Scientist: The target is a DUF7674 domain-containing protein from Chitinophaga.

Target sequence: MNQYEVSAEIADEIPEIQKEIVREPVFGSVYMSIKVLTTYTGKMLHEHQLRQVERCMKLADKIYNKGNKLVKTAVENVFVYSFSNLQGSCTRREWQEIQTKMPVMLFSLYIQQIMKPGI

Starting binder sequence: MNMTKAEKLAYLYDYKRKIIEKIQLASAFITLIEGYQATARKDPDNQQSPAENDAILDALKAKLFREKQGYKAIAAQTKQRIKEVKAS

The two are predicted to dock like this:
């Protein structure tokens, strides 16, 4: 999955942000497309739309699994990295529910980010 | 920069607290992963096969356990260092 396929995949799966994805300079930019998805996921969590948060995580997981190295790096460093901010944006109960619905690869990446040595 | 005895102890106690948090978090994640595996046949949309998920999660549990044991050793070393600073 290349940079254009990433933008198309997000626009097709989440019509609510399609207009943001298909415009310049976002379309064909892996970083900007993943950033738009990440921002939308945070908005859904702030609005307590946990089903929509789950949908966004499943999409990010699909993009990670099918993406090239550049795409995988963007999902890790933008989408998964944002989970600390998401944790601060919701209740402890909401966060526990999100973690139990989190796709396995994203869950693994997040745990490894938290457990990173260098304290 | 020269640290006072009090400043050294504050740093070491804070460092030890962070290490203990990592130990507790590793244990909590191992438990969460085991629960996830026990119920993993719930059909998630477009998920990898249960065998592939278990391979990923088993590897992660092994890594977390090893890291947990390493943090335990560091916590013990930090506790000893605190004793030495108090005695100096």
């Amino acid at each position: 999955m290349n940079q254009y396929e990433v933008s198309a995949e997000i626009a097709d799966e989440i019509p609510e942000i399609q207009k943001e994805i298909v415009r310049e300079p976002v379309f064909g930019s892996v970083y900007m497309s993943i950033k738009v998805l990440t921002t939308y996921t945070g908005k859904m969590l702030h609005e307590h739309q946990l089903r929509q948060v789950e949908r966004c995580m499943k999409l990010a997981d699909k993009i990670y699994n099918k993406g090239n190295k550049l795409v995988k790096t963007a999902v890790e460093n933008v989408f998964v990295y944002s989970f600390s901010n998401l944790q601060g944006s919701c209740t402890r109960r909401e966060w526990q529910e999100i973690q139990t619905k989190m796709p396995v690869m994203l869950f693994s990446l997040y745990i490894q980010q938290i457990m990173k040595p260098g304290i | 920069m020269n640290m006072t005895k009090a400043e050294k102890l504050a740093y070491l106690y804070d460092y030890k607290r962070k290490i203990i948090e990592k130990i507790q978090l590793a244990s909590a994640f191992i438990t969460l992963i085991e629960g996830y595996q026990a119920t993993a046949r719930k059909d998630p949309d477009n998920q990898q096969s249960p065998a592939e998920n278990d391979a990923i999660l088993d590897a992660l549990k092994a890594k977390l356990f090893r890291e947990k044991q390493g943090y335990k050793a560091i916590a013990a070393q930090t506790k000893q260092r605190i004793k030495e600073v108090k005695a100096s």

Colleague: All structures and outcomes here are a model's predictions, plausible but not confirmed by measurement.

Scientist: The first candidate is L60A, in the binder's second helix, where the leucine rests against target S108 and I111. How does it fare?

Colleague: It is inferior by the score, so the starting design remains our reference, the best so far. The model cannot place the edited binder with confidence. Alanine is probably too short to cover the hydrophobic side chain of target I111.

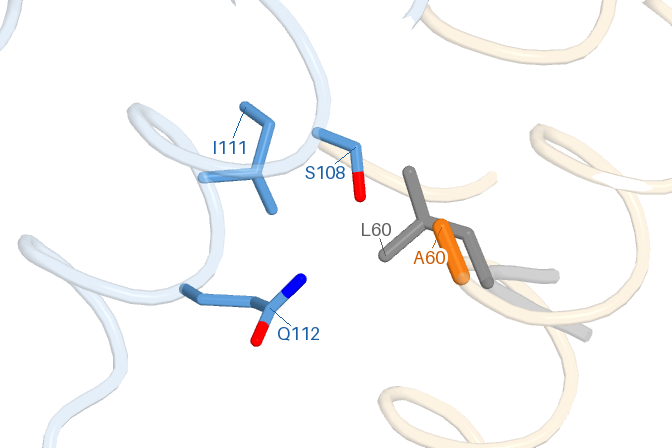
Binder edit L60A, with the old side chain gray, the new one orange, and target S108, I111 and Q112 blue. Only one of the repeated predictions is pictured each time, with dashes for its possible hydrogen bonds; the text goes by what most predictions agree on, which may be fewer bonds.

Scientist: What about L60Y/Y71R? Besides that leucine, it replaces binder Y71, which touches target M115 and hydrogen-bonds to its backbone.

Colleague: The pair is computed to be unfavorable, and no reliable binding arrangement emerges. Tyrosine may crowd position 60, or arginine may be a poor substitute for a ring against methionine. This candidate cannot separate the two.

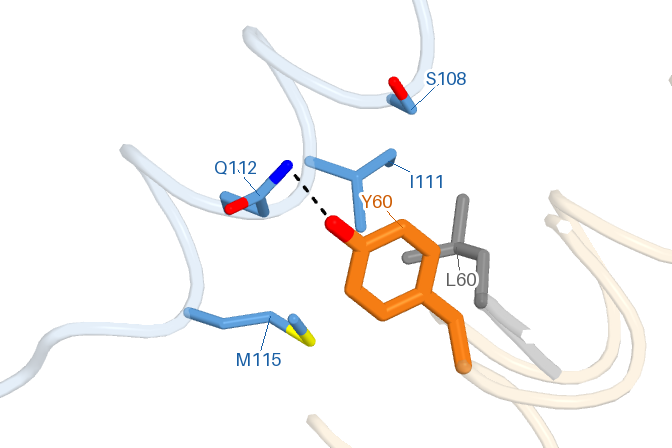
Binder edit L60Y beside target S108, I111, Q112 and M115.

Scientist: Next is I33T/Q48L. In the binder, I33 on the first helix meets target F107, while loop residue Q48 has no consistent partner.

Colleague: This candidate is superior by the score and becomes the reference. T33 still meets target F107, and L48 grazes target V104. Binder Y36 gains a hydrogen bond to the backbone of target V104, while binder K22 loses its bond to the backbone of target I114. A smaller residue at 33 may let the helix settle differently, but either edit could be responsible.

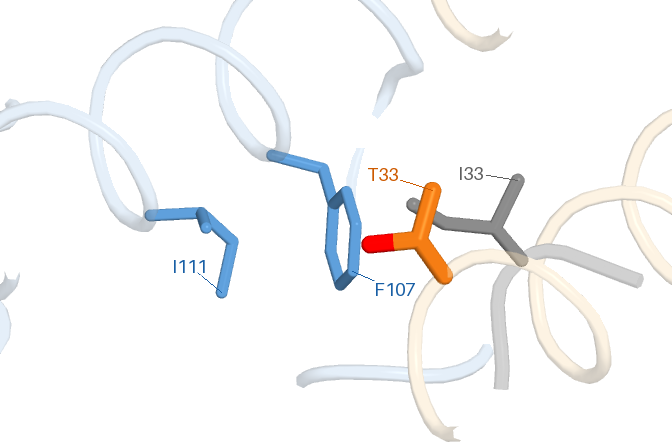
Binder edit I33T beside target F107 and I111.

Scientist: With those edits kept, what does L60Y do alone? The leucine now contacts target F107, S108, I111 and Q112.

Colleague: It is far inferior by the score, leaving the binder's placement uncertain. With so many neighbors, the site probably lacks room for a rigid aromatic ring.

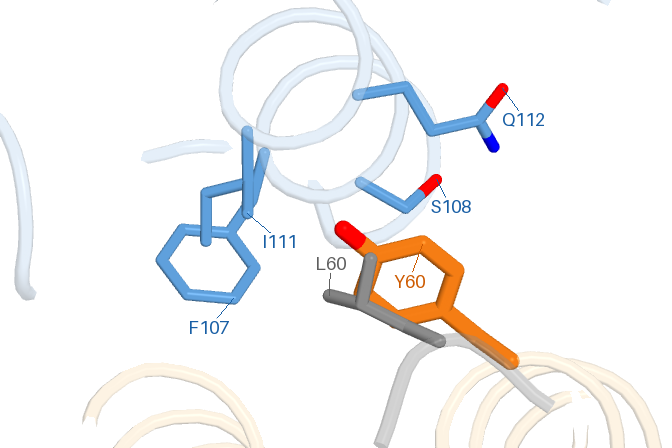
Binder edit L60Y among target F107, S108, I111 and Q112.

Scientist: And N46I/L60E? That changes the same leucine, plus a binder loop asparagine that just brushes target V104.

Colleague: It is computed to be strongly unfavorable, with no dependable complex. Burying a carboxylate beside target F107 and I111 would be costly, since it must shed its water, though N46I may contribute too.

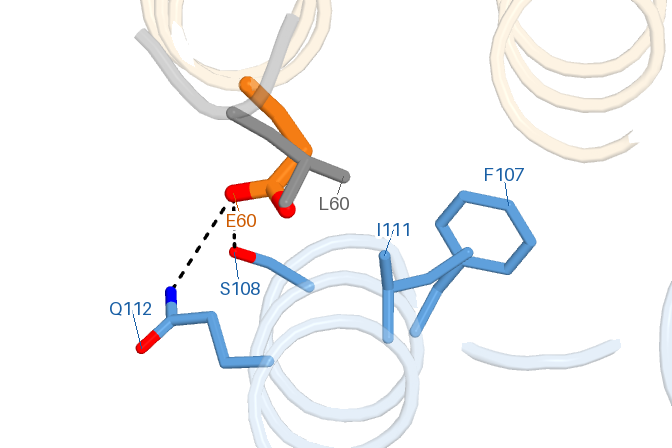
Binder edit L60E among target F107, S108, I111 and Q112.

Scientist: Consider Y36W in the first helix. The tyrosine lies against target V104 and F107 and hydrogen-bonds to the target backbone at M102 and V104.

Colleague: The candidate is much inferior by the score, and the model finds no convincing fit. Tryptophan is bulkier and lacks the hydroxyl, so it probably cannot combine packing and hydrogen bonding as tyrosine does here.

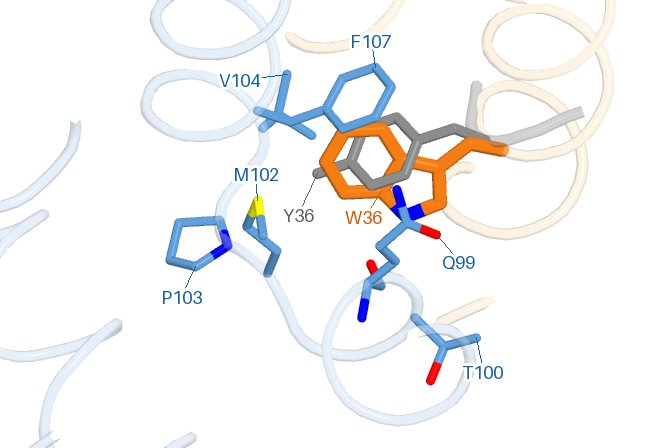
Binder edit Y36W with target Q99, T100, M102, P103, V104 and F107.

Scientist: How about A26L/L57R? Binder A26, on the first helix, scarcely reaches target M115. Binder L57, on the second, contacts target V104 and F107.

Colleague: Together they are computed to be highly unfavorable, and the new contacts cannot be assigned reliably. Arginine may bring charge into a hydrophobic patch, and leucine may overfill the space at 26.

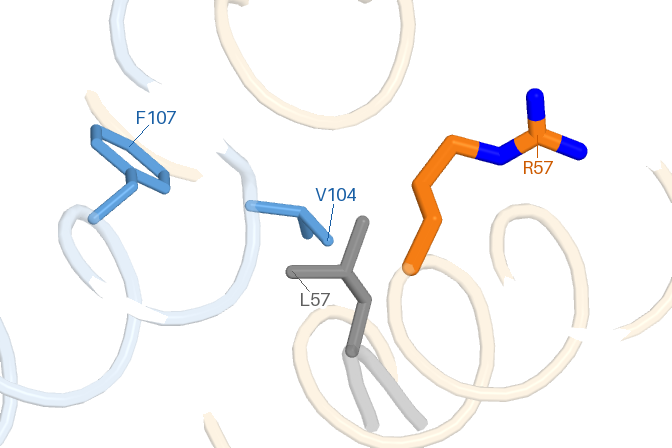
Binder edit L57R beside target V104 and F107.

Scientist: What happens with I56L, where the second helix meets target V104 and M105?

Colleague: It is about level by the score, so the reference keeps I56. Leucine touches the same residues. Binder L48 takes over from N53 against target V104, and binder D45 reaches target K58. This spot seems to accept either shape of aliphatic side chain.

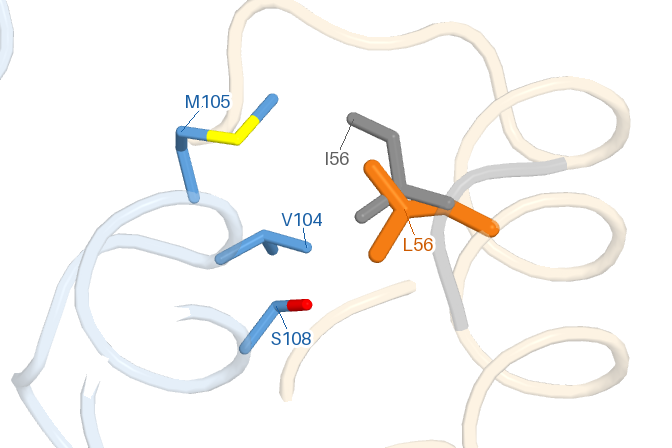
Binder edit I56L beside target V104, M105 and S108.

Scientist: F29D/L64Y changes both helices. Binder F29 covers target I111, I114 and M115, and binder L64 also touches target I111 and M115.

Colleague: That candidate is far inferior by the score and has no trustworthy bound structure. Aspartate puts a charge where a ring covered nonpolar surface, while tyrosine adds bulk nearby. Either could disrupt the patch.

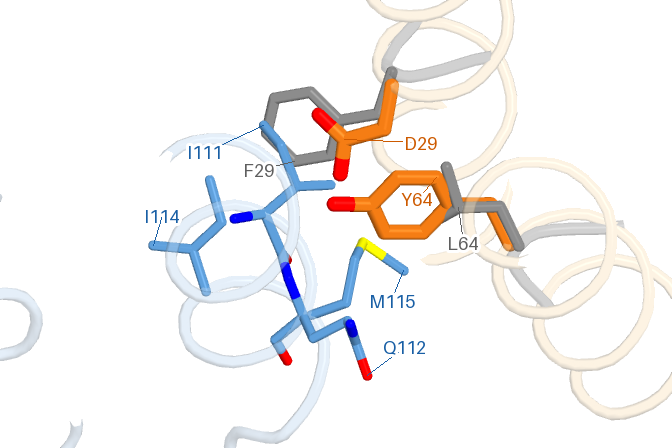
Binder edits F29D/L64Y laid onto the earlier design's pose, with target I111, Q112, I114 and M115.

Scientist: And L64S, replacing that same leucine against target I111 and M115?

Colleague: It is computed to be very unfavorable, and the binder has no clear placement. Small, polar serine probably leaves those hydrophobic side chains uncovered.

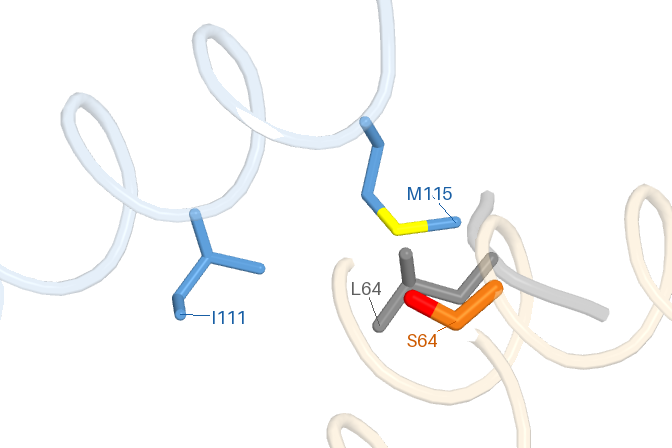
Binder edit L64S beside target I111 and M115.

Scientist: What does T33Y do? The threonine sits against target F107.

Colleague: By the score it is greatly inferior, without a credible docking arrangement. Aromatic rings can pair well, but only given space, and this position probably offers too little.

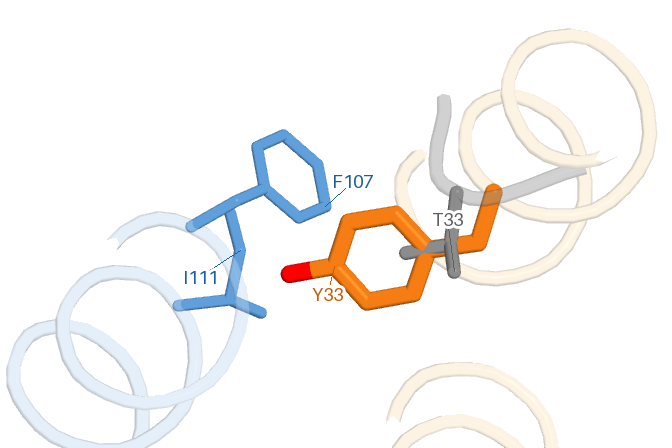
Binder edit T33Y laid onto the earlier design's pose, with target F107 and I111.

Scientist: Next is N53I in the second helix, where the asparagine contacts target V104.

Colleague: This edit is computed to be strongly favorable and joins the reference. I53 itself only skims target V104, but binder L48 now rests against that valine. Replacing a polar amide may give the valine more hydrophobic surroundings, although the contacts alone do not explain so large a gain.

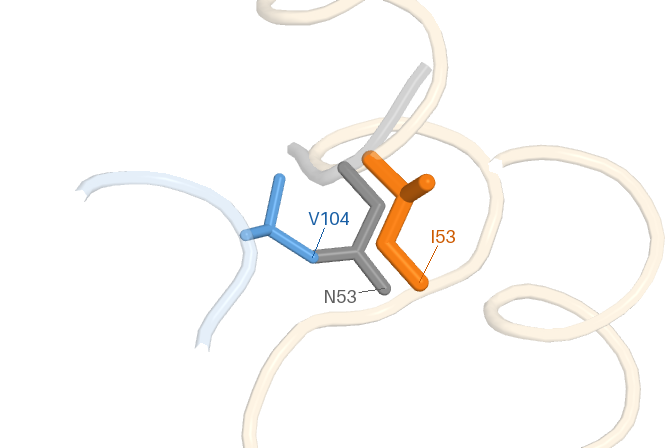
Binder edit N53I beside target V104.

Scientist: How does L25R compare? That first-helix leucine leans on target M115.

Colleague: It is computed to be roughly neutral, so L25 stays. Arginine hydrogen-bonds to the backbone of target I114. Meanwhile, binder K18 loses contact with target I119, and binder K22 loses its bond to the backbone of target K116. The gain and losses may cancel.

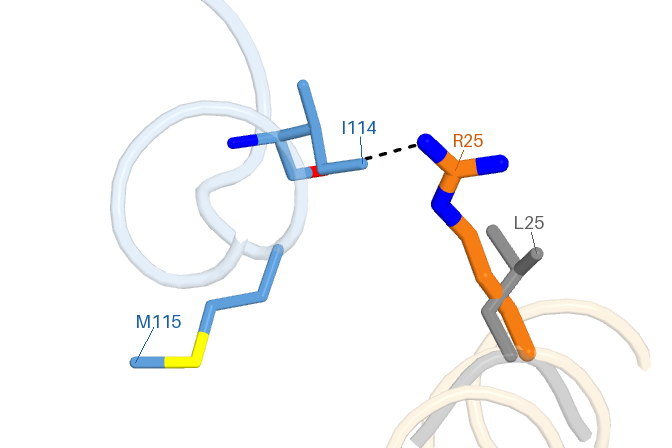
Binder edit L25R beside target I114 and M115.

Scientist: Take F29Y/A40G, both in the first helix. The phenylalanine covers target I111, I114 and M115, and the alanine lightly touches target V104.

Colleague: The pair is far inferior by the score. Y29 keeps the same partners, but G40 has no stable contact and binder L48 leaves target V104. Binder R41 and P44 reach target T100 and K58 respectively, and binder D43 approaches the like-charged target D61. The added hydroxyl may suit the nonpolar patch poorly, or glycine may loosen the helix and shift the following loop.

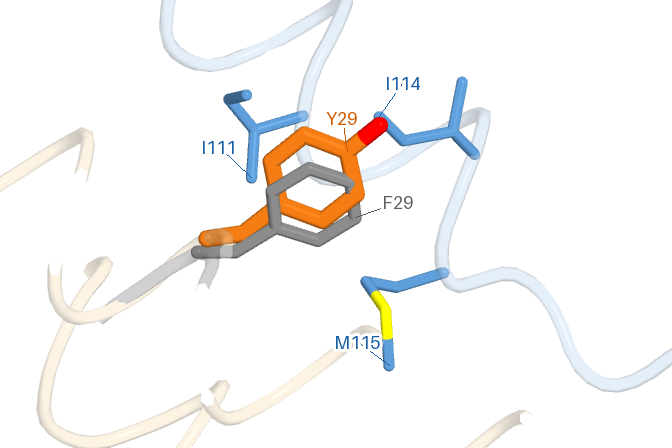
Binder edit F29Y beside target I111, I114 and M115.

Scientist: What about F29L, at that same contact with target I111, I114 and M115?

Colleague: It is superior by the score and is carried forward. Leucine retains those partners, while binder L25 gains target I114 and binder A26 gains target M115. Binder L32 and L60 lose contact with target F107. A smaller side chain that is still hydrophobic may let this part of the helix sit closer.

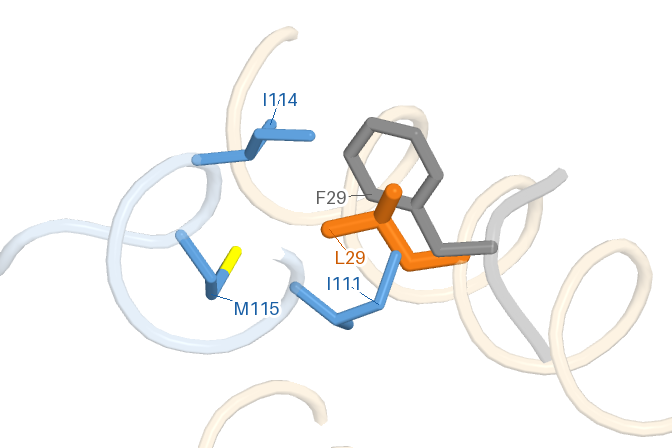
Binder edit F29L beside target I111, I114 and M115.

Scientist: Now L29Y/Y36T. The leucine meets target I111, I114 and M115. Binder Y36 touches target Q99, V104 and F107, and bonds to the target backbone at M102 and V104.

Colleague: The combination is computed to be strongly unfavorable. Y29 keeps the leucine's partners, but T36 retains only target F107, without the hydrogen bonds. The neighboring contact changes that came with F29L reverse, and binder K22 loses its bond to the backbone of target K116. Threonine is probably too short to reach the target backbone, though bulk at 29 may also matter.

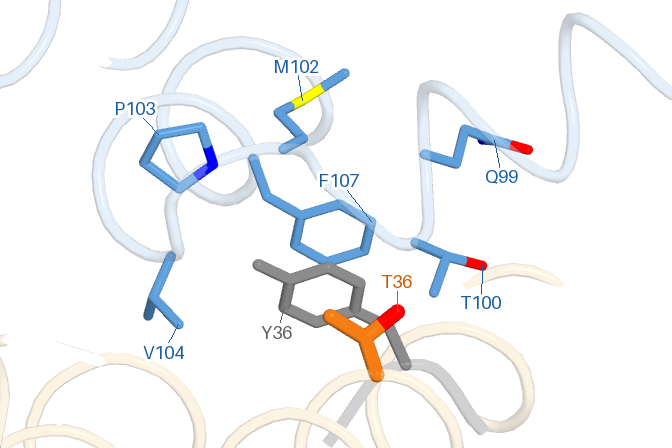
Binder edit Y36T with target Q99, T100, M102, P103, V104 and F107.

Scientist: And T33W, at the threonine facing target F107?

Colleague: It is much inferior by the score, and the model cannot settle on a complex. Taken with T33Y, this suggests that large rings do not fit here.

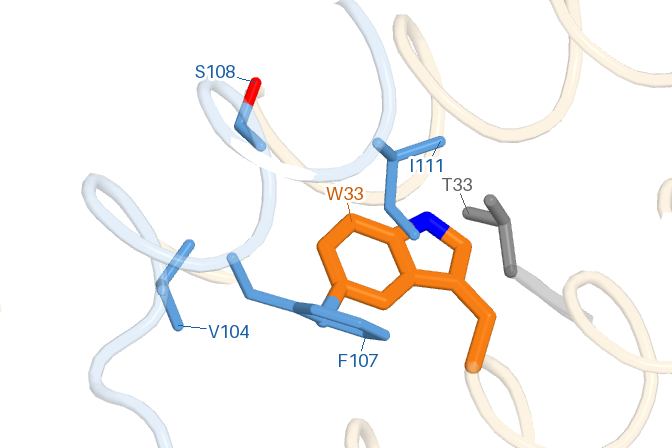
Binder edit T33W with target V104, F107, S108 and I111.

Scientist: What does L64Y do by itself? The leucine still touches target I111 and M115.

Colleague: It is computed to be highly unfavorable. Tyrosine keeps both contacts, adds target Q112 and hydrogen-bonds to the backbone of target I111, while binder A26 loses target M115. These contacts do not readily explain the drop. Perhaps the ring strains the surrounding packing.

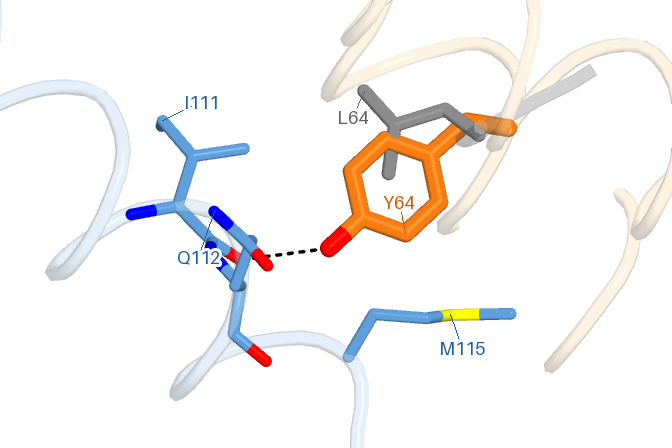
Binder edit L64Y beside target I111, Q112 and M115.

Scientist: How about T33V, again replacing the threonine against target F107?

Colleague: It is essentially tied by the score, so the reference keeps T33. Valine touches target F107 and I111. Since it resembles threonine in shape, size probably matters more here than the hydroxyl.

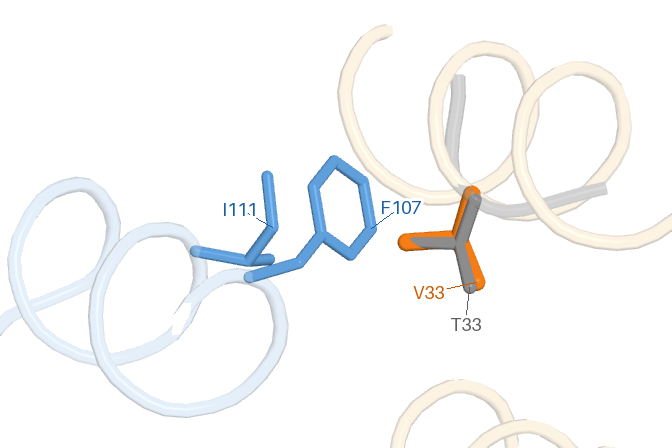
Binder edit T33V beside target F107 and I111.

Scientist: Which design ranks highest overall?

Colleague: The one carrying F29L/I33T/Q48L/N53I. It is far superior to the start by the score, and its interface is predicted with confidence.

Its sequence is: MNMTKAEKLAYLYDYKRKIIEKIQLASALITLTEGYQATARKDPDNQLSPAEIDAILDALKAKLFREKQGYKAIAAQTKQRIKEVKAS

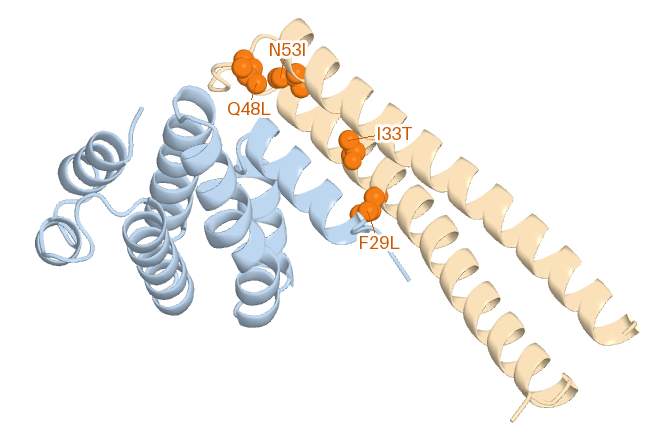
The whole final complex, with the target pale blue, the binder pale orange, and the side chains changed by F29L/I33T/Q48L/N53I as orange spheres.

Scientist: So what does this target want from a binder?

Colleague: The predictions favor a closely fitted hydrophobic face along target V104, F107, I111, I114 and M115. On the binder, that means leucine at 29, 60 and 64, a compact threonine or valine at 33, and tyrosine at 36 to combine packing with hydrogen bonds to the target backbone. Around target V104, they favor isoleucine at binder position 53 and accept isoleucine or leucine at 56. Binder L48 and L57 complete that cluster, though neither is assessed alone.

At the target's tail, binder Y15, K18 and I19 contact target I119, and binder K22 bonds to the backbone of target K116 and G118. No edit probes those positions.

The predictions disfavor large rings at binder positions 33, 60 and 64, very small residues at 60 and 64, and tryptophan at 36. Charges at 29, 57 and 60 and tyrosine at 29 also look risky, although that evidence comes from paired edits. Above all, they favor side chains sized to their sites, since added contacts alone do not ensure stronger predicted binding.